# Minibinder mutations against carboxymuconolactone decarboxylase

The target was carboxymuconolactone decarboxylase from the Bacteroidota/Chlorobiota group.

Target sequence: MSDQFEVLKRENVSTKNQQVFDQIKSLLGAVPNLYSTLAYSENALEAYFRLETSPNSLSAREVAIVNLVVSEINNCMYSLSVFTMIAKQSGFTEEQTIEIRSGCASFDTQLDALIKLTRELSRKKNIETQQLLDAFYMAGYTKENLMDIIILIGDRTISNLLHTVTRVPIEFPLAKTID

Starting binder sequence: EKYQKDFEEFERYLKELASDSGLSADEVLEKAKEYINKLKKRLGEDDPEFRLFLFQLFKQAYAEIQRLKNQ

The predicted pose of the binder on its target:
Amino acid sequence: MSDQFEVLKRENVSTKNQQVFDQIKSLLGAVPNLYSTLAYSENALEAYFRLETSPNSLSAREVAIVNLVVSEINNCMYSLSVFTMIAKQSGFTEEQTIEIRSGCASFDTQLDALIKLTRELSRKKNIETQQLLDAFYMAGYTKENLMDIIILIGDRTISNLLHTVTRVPIEFPLAKTID
Amino acid sequence: EKYQKDFEEFERYLKELASDSGLSADEVLEKAKEYINKLKKRLGEDDPEFRLFLFQLFKQAYAEIQRLKNQ
Repeated sequence: MSDQFEVLKRENVSTKNQQVFDQIKSLLGAVPNLYSTLAYSENALEAYFRLETSPNSLSAREVAIVNLVVSEINNCMYSLSVFTMIAKQSGFTEEQTIEIRSGCASFDTQLDALIKLTRELSRKKNIETQQLLDAFYMAGYTKENLMDIIILIGDRTISNLLHTVTRVPIEFPLAKTID
Repeated sequence: EKYQKDFEEFERYLKELASDSGLSADEVLEKAKEYINKLKKRLGEDDPEFRLFLFQLFKQAYAEIQRLKNQ
């Protein structure tokens, strides 16, 4: 006997959730498995969808980096699989995505500062936070960028935790495991 | 990368739409959706990578619309 979370179908969720399903389907053509499980709640899917579609001062490449770093810290294969593909679509090589997941970017000093700060914030150890924050600003980032990184860390942590709990099937090619 | 050029081209187009003072937020969204639909028909793929590519484009368009409405 086990607790199972099903990939919920449109016809089996509330009217409010059906409207959000329709919005997601209109945008993507389908509702991702993980998103559907939020519809067990009357309010969670709509709230998370607004968070996911909020404006961001970071570039697509920088967003992909943050998502990979957080998902590696949280050990979430679902999100690692999704965001490895998105990072490659944004111009990163497979090897660069592996380097980012390992905590650095030898190919770009500005992105390296972003990765290291994101890792520090995500681990919440507060060992080098001020040093890494200073390096982040020296790399050209702003307080606006920082606030958006914090929001994005929270966003990704929600989805990472969601998959840890629901374990819905991963409908995307799996990310490479790092030995 | 397979979709890198298409992604960069859409970003450029979206910025042009967003900077056009003659377009409302709803009009920008409609034009962005139209562009994305043309990509769907032209590329014609039905696999997880293509769906994530479309999702990324839609998320950017939706975020830009929200940015315009807050101005």

All structures and effects on binding described here were computed rather than measured, and may be mistaken.

Mutant 1. The starting binder, the first template, received Gln56→Met and Arg67→Glu in helix 3. Gln56 had touched target Ile86 and hydrogen-bonded to Ser90, while Arg67 had rested on target Pro55 and hydrogen-bonded to the Asn56 backbone. Predicted affinity decreased, and the template was kept. The mutant could not be placed reliably on the target. Lost hydrogen bonds or the charge reversal may have been responsible, but the mutations were not tested separately.

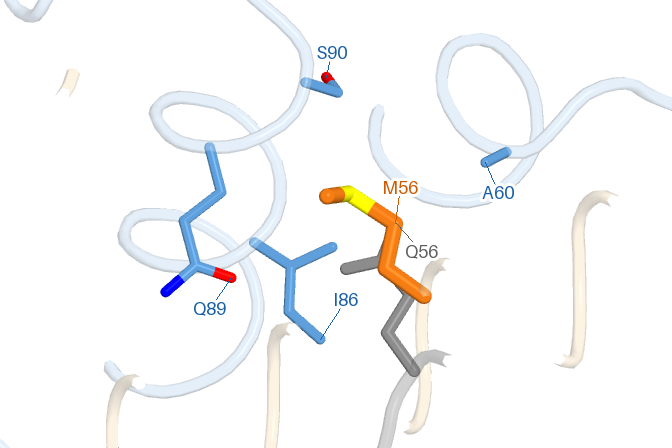
Gln56→Met, with the old side chain in gray, the new one in orange, and target Ala60, Ile86, Gln89 and Ser90 in blue. Only one of the repeated predictions is pictured each time, with dashes for its possible hydrogen bonds; the description keeps to bonds found in a majority of the models.

Mutant 2. Tyr3→Phe removed the hydroxyl from a helix 1 ring that lay against target Gln89. This mutant was a poorer predicted binder and was dropped. Its position on the target was uncertain. The hydroxyl may have suited the polar surroundings of Gln89, though no modelled hydrogen bond explained the loss.

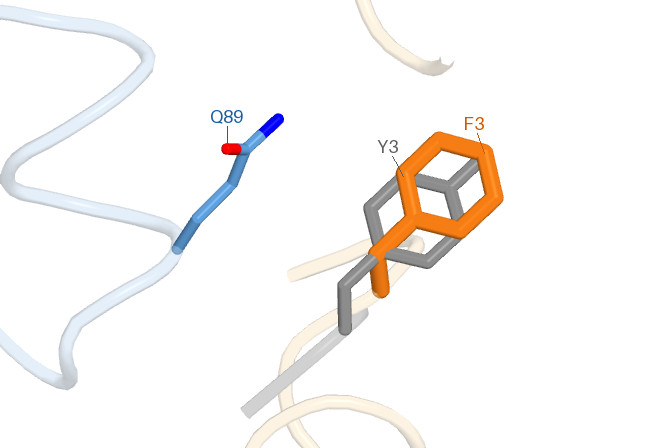
Tyr3→Phe beside target Gln89.

Mutant 3. Glu11→Asp in helix 1 was paired with Tyr62→Gly in helix 3. Glu11 had grazed target Ala60, and Tyr62 had leaned on target Thr53. The pair was predicted to be neutral and was not adopted. Asp11 made no lasting contact, and Gly62 only brushed target Asn56. The tyrosine ring apparently contributed little in this template.

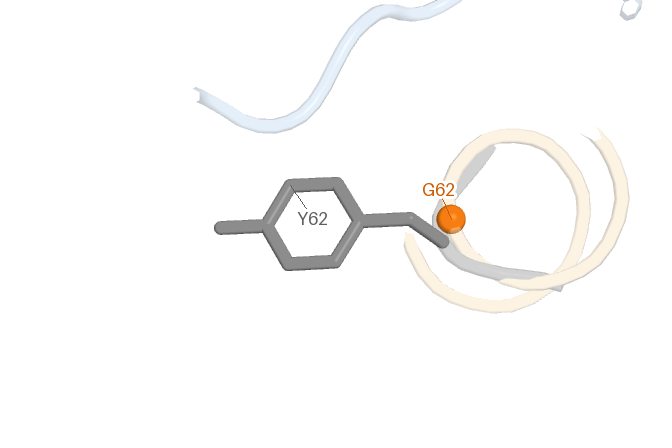
Tyr62→Gly, with the old binder superimposed on the new pose and no target residue near enough to draw.

Mutant 4. Gln4→Pro changed a helix 1 residue touching target Gly91, and Phe55→Met replaced a helix 3 ring set against target Leu28 and Tyr35. Predicted binding was stronger, and the mutant became the template. Pro4 stayed on Gly91, while Met55 kept Leu28 and met target Pro32 instead of Tyr35. Flexible methionine may have fitted this hydrophobic patch better, or proline may have steadied the start of its helix; neither effect was isolated.

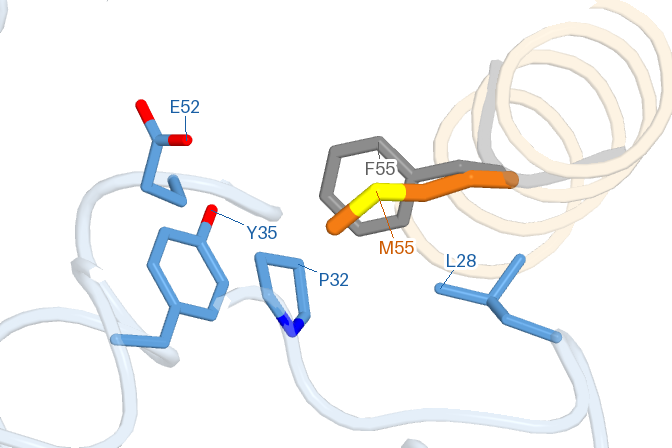
Phe55→Met among target Leu28, Pro32, Tyr35 and Glu52.

Mutant 5. Helix 3 received Glu49→Leu, Phe53→Gln and the reversion Met55→Phe. Glu49 had touched target Met85 and made a backbone hydrogen bond to Gln89. Phe53 had also lain against target Gln89, and Met55 against target Leu28 and Pro32. The mutant ranked far worse and was discarded. No dependable binding mode emerged. Since the starting design had accommodated Phe55, the changes near Gln89 seemed likelier to explain so large a loss.

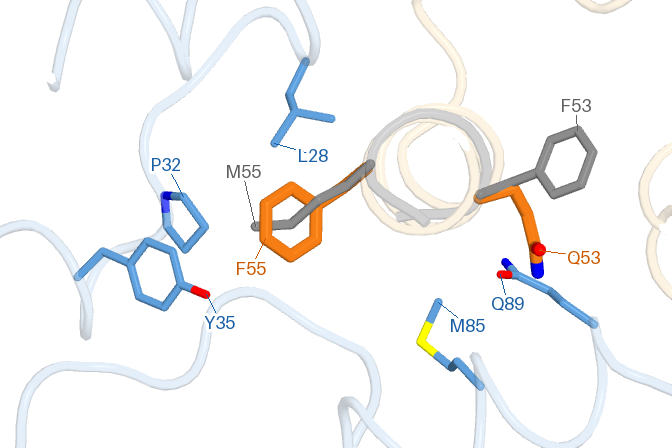
Met55→Phe and Phe53→Gln, overlaid on the template's pose, with target Leu28, Pro32, Tyr35, Met85 and Gln89.

Mutant 6. Pro4→Val, Leu52→Val and Tyr62→Lys were combined. Pro4 had touched target Gly91, Leu52 in helix 3 had sat among target Val82, Met85 and Phe172, and Tyr62 had no consistent partner in this template. Predicted binding was weaker, so the template stood. Val4 touched target Gln89 and Gly91, and Lys62 scarcely reached target Thr53. Val52 kept Met85 and Phe172 but exchanged Val82 for target Ile86. Valine may have been too short to fill that hydrophobic site, although the other mutations could have contributed.

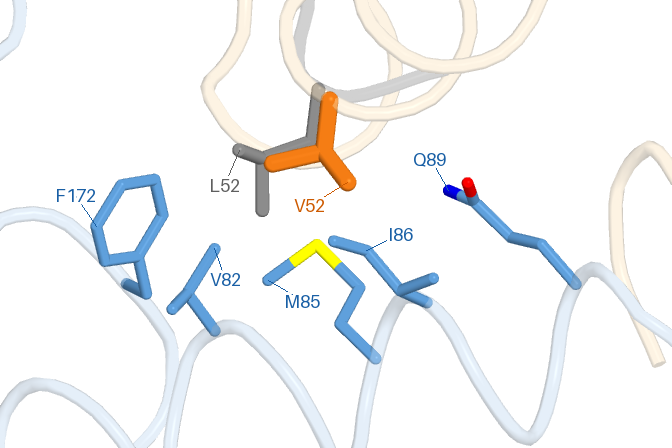
Leu52→Val with target Val82, Met85, Ile86, Gln89 and Phe172.

Mutant 7. Phe53→Ser alone replaced the helix 3 ring that lay against target Gln89. Predicted affinity decreased sharply, and Phe53 was retained. The mutant had no well-defined placement on the target. Together with mutant 5, this suggested that a polar side chain could not replace the ring, which may have both covered Gln89 and supported the binder's fold.

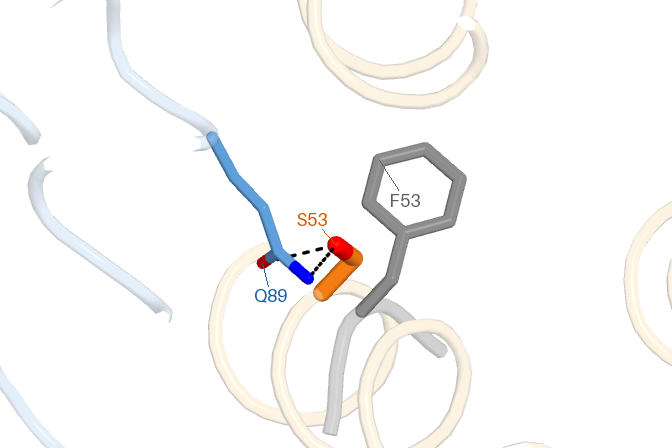
Phe53→Ser next to target Gln89.

Mutant 8. Ala63→Ile enlarged a helix 3 side chain in contact with target Pro55. The mutation was predicted to be beneficial and entered the template. Ile63 reached target Thr53 as well as Pro55, and binder Lys59 gained a hydrogen bond to the backbone of target Glu52. The branched hydrocarbon probably filled space that alanine had left open.

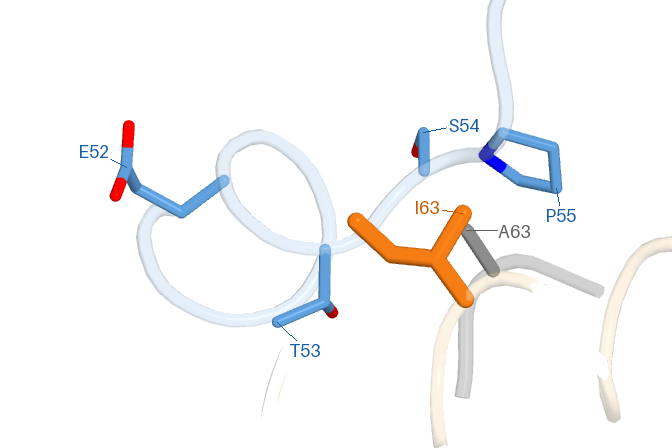
Ala63→Ile facing target Glu52, Thr53, Ser54 and Pro55.

Mutant 9. Glu1→Met at the N terminus accompanied Pro48→Ala and Phe58→Arg in helix 3. Glu1 had touched target Lys88, Pro48 target Phe172, and Phe58 target Leu28 and Gly29. The result was a much poorer predicted binder and was set aside. Met1 shifted to target Gln89, which binder Tyr3 no longer touched, and Ala48 only skimmed target Glu171 and Phe172. Arg58 lay along target Leu27, Leu28 and Gly29 and hydrogen-bonded to the Ser26 backbone. The lost contacts pointed toward positions 1 and 48, without establishing a cause.

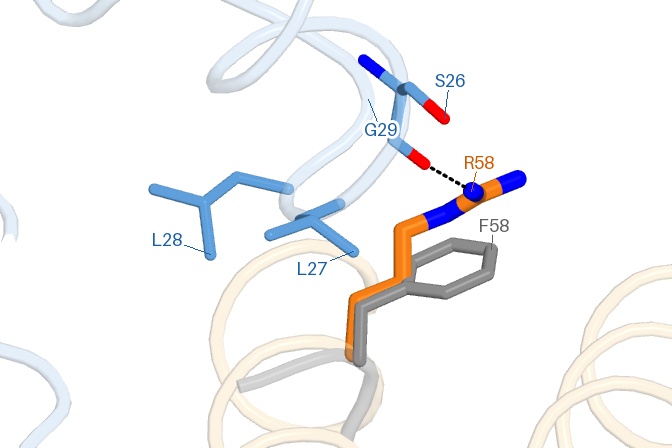
Phe58→Arg alongside target Ser26, Leu27, Leu28 and Gly29.

Mutant 10. Leu43→Ile altered a helix 2 residue with no regular contact with the target. Predicted affinity was essentially unchanged, and Leu43 stayed. Ile43 also remained off the interface, where a conservative exchange presumably mattered little.

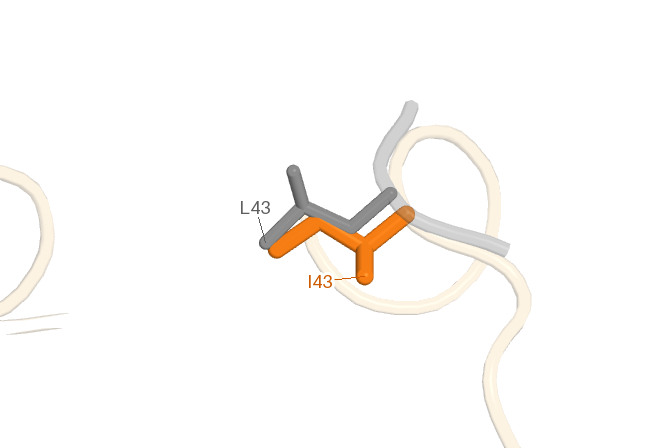
Leu43→Ile, with no target residue close enough to show.

Mutant 11. Tyr62→Val shortened a side chain that now touched both Leu27 and Thr53 of the target. It was predicted to be deleterious and was not carried forward. Val62 reached only Thr53. Binder Lys59 also lost its hydrogen bond to the target Glu52 backbone, and binder Arg67 left target Pro55. The ring seemed to matter once it spanned two target residues, unlike in mutant 3, where glycine had been tolerated.

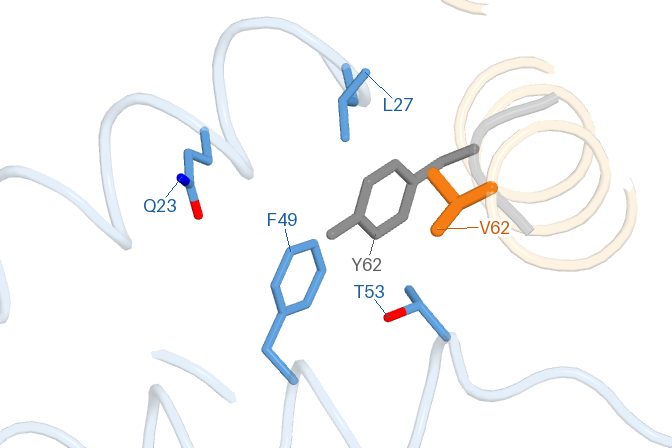
Tyr62→Val with target Gln23, Leu27, Phe49 and Thr53.

Mutant 12. Three arginines were introduced by Glu8→Arg, Phe58→Arg and Gln66→Arg. Glu8 in helix 1 had no stable target partner; in helix 3, Phe58 had touched target Leu28 and Gly29, and Gln66 target Pro55. Predicted affinity increased, and all three joined the template. Arg8 stayed off the interface, while Arg58 added target Leu27. Arg66 lay across target Thr53 and Pro55, hydrogen-bonding to Thr53 and to the backbones of Arg50 and Thr53, despite the nearby positive charge of Arg50. Binder Pro48 left target Phe172, and binder Lys59 lost its bond to the target Glu52 backbone. The Arg66 network was a plausible but unisolated source of the gain. Arg58, shared with mutant 9, was evidently tolerable in this combination.

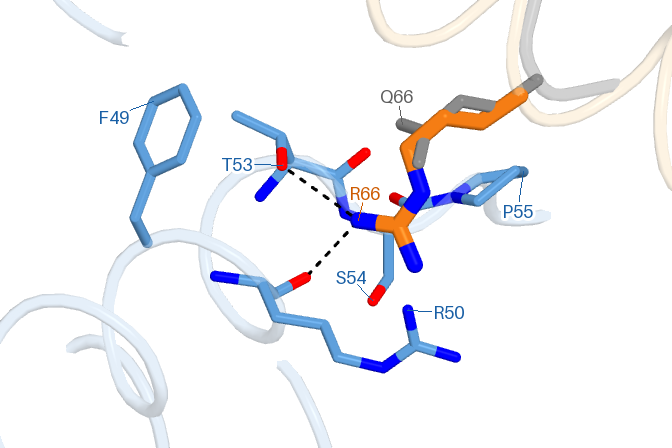
Gln66→Arg with target Phe49, Arg50, Thr53, Ser54 and Pro55.

Mutant 13. Lys33→Ser shortened a helix 2 side chain that had hydrogen-bonded to the backbone of target Ser26. The mutant ranked about level with the template, which was retained. Ser33 made no persistent target contact, suggesting that the lysine's bond had been worth little.

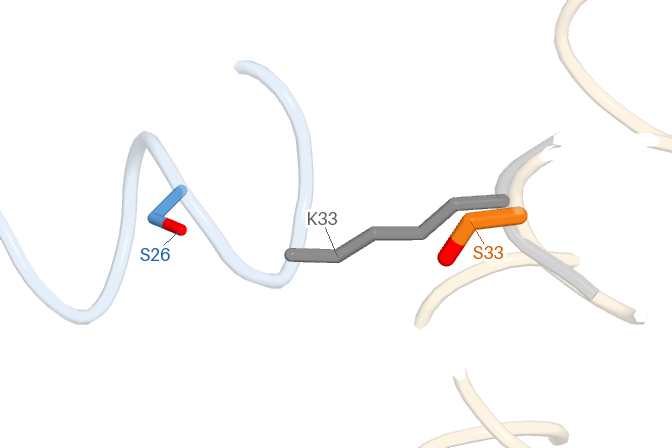
Lys33→Ser near target Ser26.

Mutant 14. Lys33→Ser was repeated with Tyr62→Ser and Arg66→Tyr. Lys33 had bonded to target Ser26, Tyr62 had touched target Leu27, Phe49 and Thr53, and Arg66 had engaged target Arg50, Thr53 and Pro55. Predicted binding was far weaker, and none of the mutations was kept. Ser33 again lacked a partner, Ser62 retained only Leu27, and Tyr66 touched Pro55 without the arginine's hydrogen bonds. Binder Met55 also lost a contact with target Ala30. Because Lys33→Ser alone had been neutral, the damage probably arose at position 62, position 66 or both.

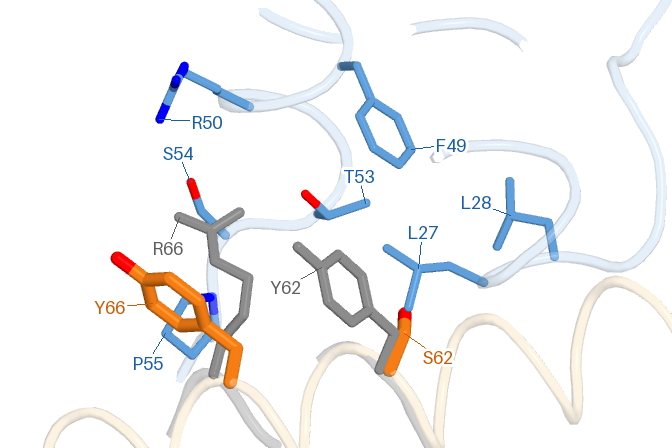
Arg66→Tyr and Tyr62→Ser with target residues including Leu27, Phe49, Arg50, Thr53 and Pro55.

Mutant 15. Glu45→Asp in a loop was combined with Phe50→Asn, Gln56→His and Gln60→Leu in helix 3. Glu45 and Phe50 had made no sustained target contact, Gln56 had touched target Ile86, and Gln60 had just reached target Ala60. The mutant ranked better and became the template. Asp45 and Asn50 stayed off the interface, and His56 kept Ile86. Leu60 settled against target Ala60, which binder Phe7 no longer touched. Leucine may have suited the alanine's methyl group better than polar glutamine did, but the four effects could not be separated.

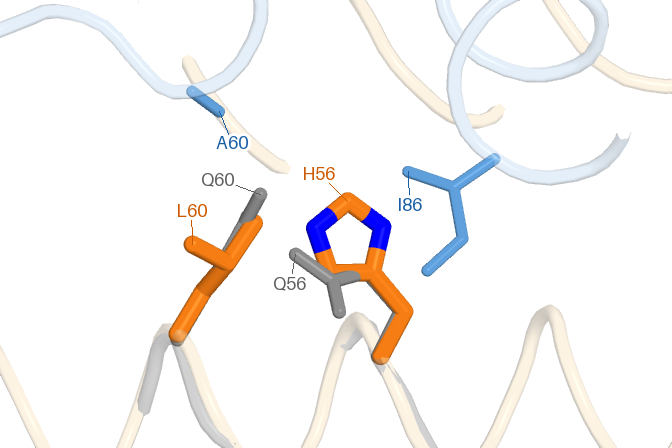
Gln56→His and Gln60→Leu with target Ala60 and Ile86.

Mutant 15 was the best design overall and a far better predicted binder than the start, with a confidently modelled interface. It carried Gln4→Pro, Glu8→Arg, Glu45→Asp, Phe50→Asn, Phe55→Met, Gln56→His, Phe58→Arg, Gln60→Leu, Ala63→Ile and Gln66→Arg.

Final binder sequence: EKYPKDFREFERYLKELASDSGLSADEVLEKAKEYINKLKKRLGDDDPENRLFLMHLRKLAYIEIRRLKNQ

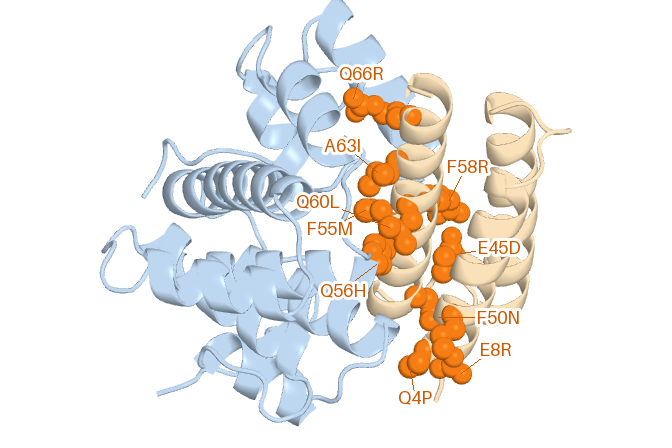
The final complex, with the target in pale blue, the binder in pale orange and side chains that differ from the start as orange spheres.

The predictions favored an interface carried by binder helix 3, with Tyr3, Pro4 and Phe7 of helix 1 covering target Gln89 to Gly91. Single mutations gave the clearest preferences: tyrosine at 3 and phenylalanine at 53 against target Gln89, a large ring at 62 spanning target Leu27 and Thr53, and a branched hydrophobic residue at 63 over target Thr53 and Pro55. Combined mutations more tentatively supported leucine at 52 among target Val82, Met85, Ile86 and Phe172, methionine at 55 on target Pro32, leucine at 60 on target Ala60, and a long hydrogen-bond donor such as arginine at 66. Binder Lys59 formed a salt bridge with target Glu52 but was never varied. The predictions disfavored polar replacements at 53, removing the hydroxyl at 3 and shrinking Tyr62 once it bridged target residues, as well as combinations that shortened Leu52, replaced Arg66, changed Glu1 and Pro48, or paired Met56 with Glu67.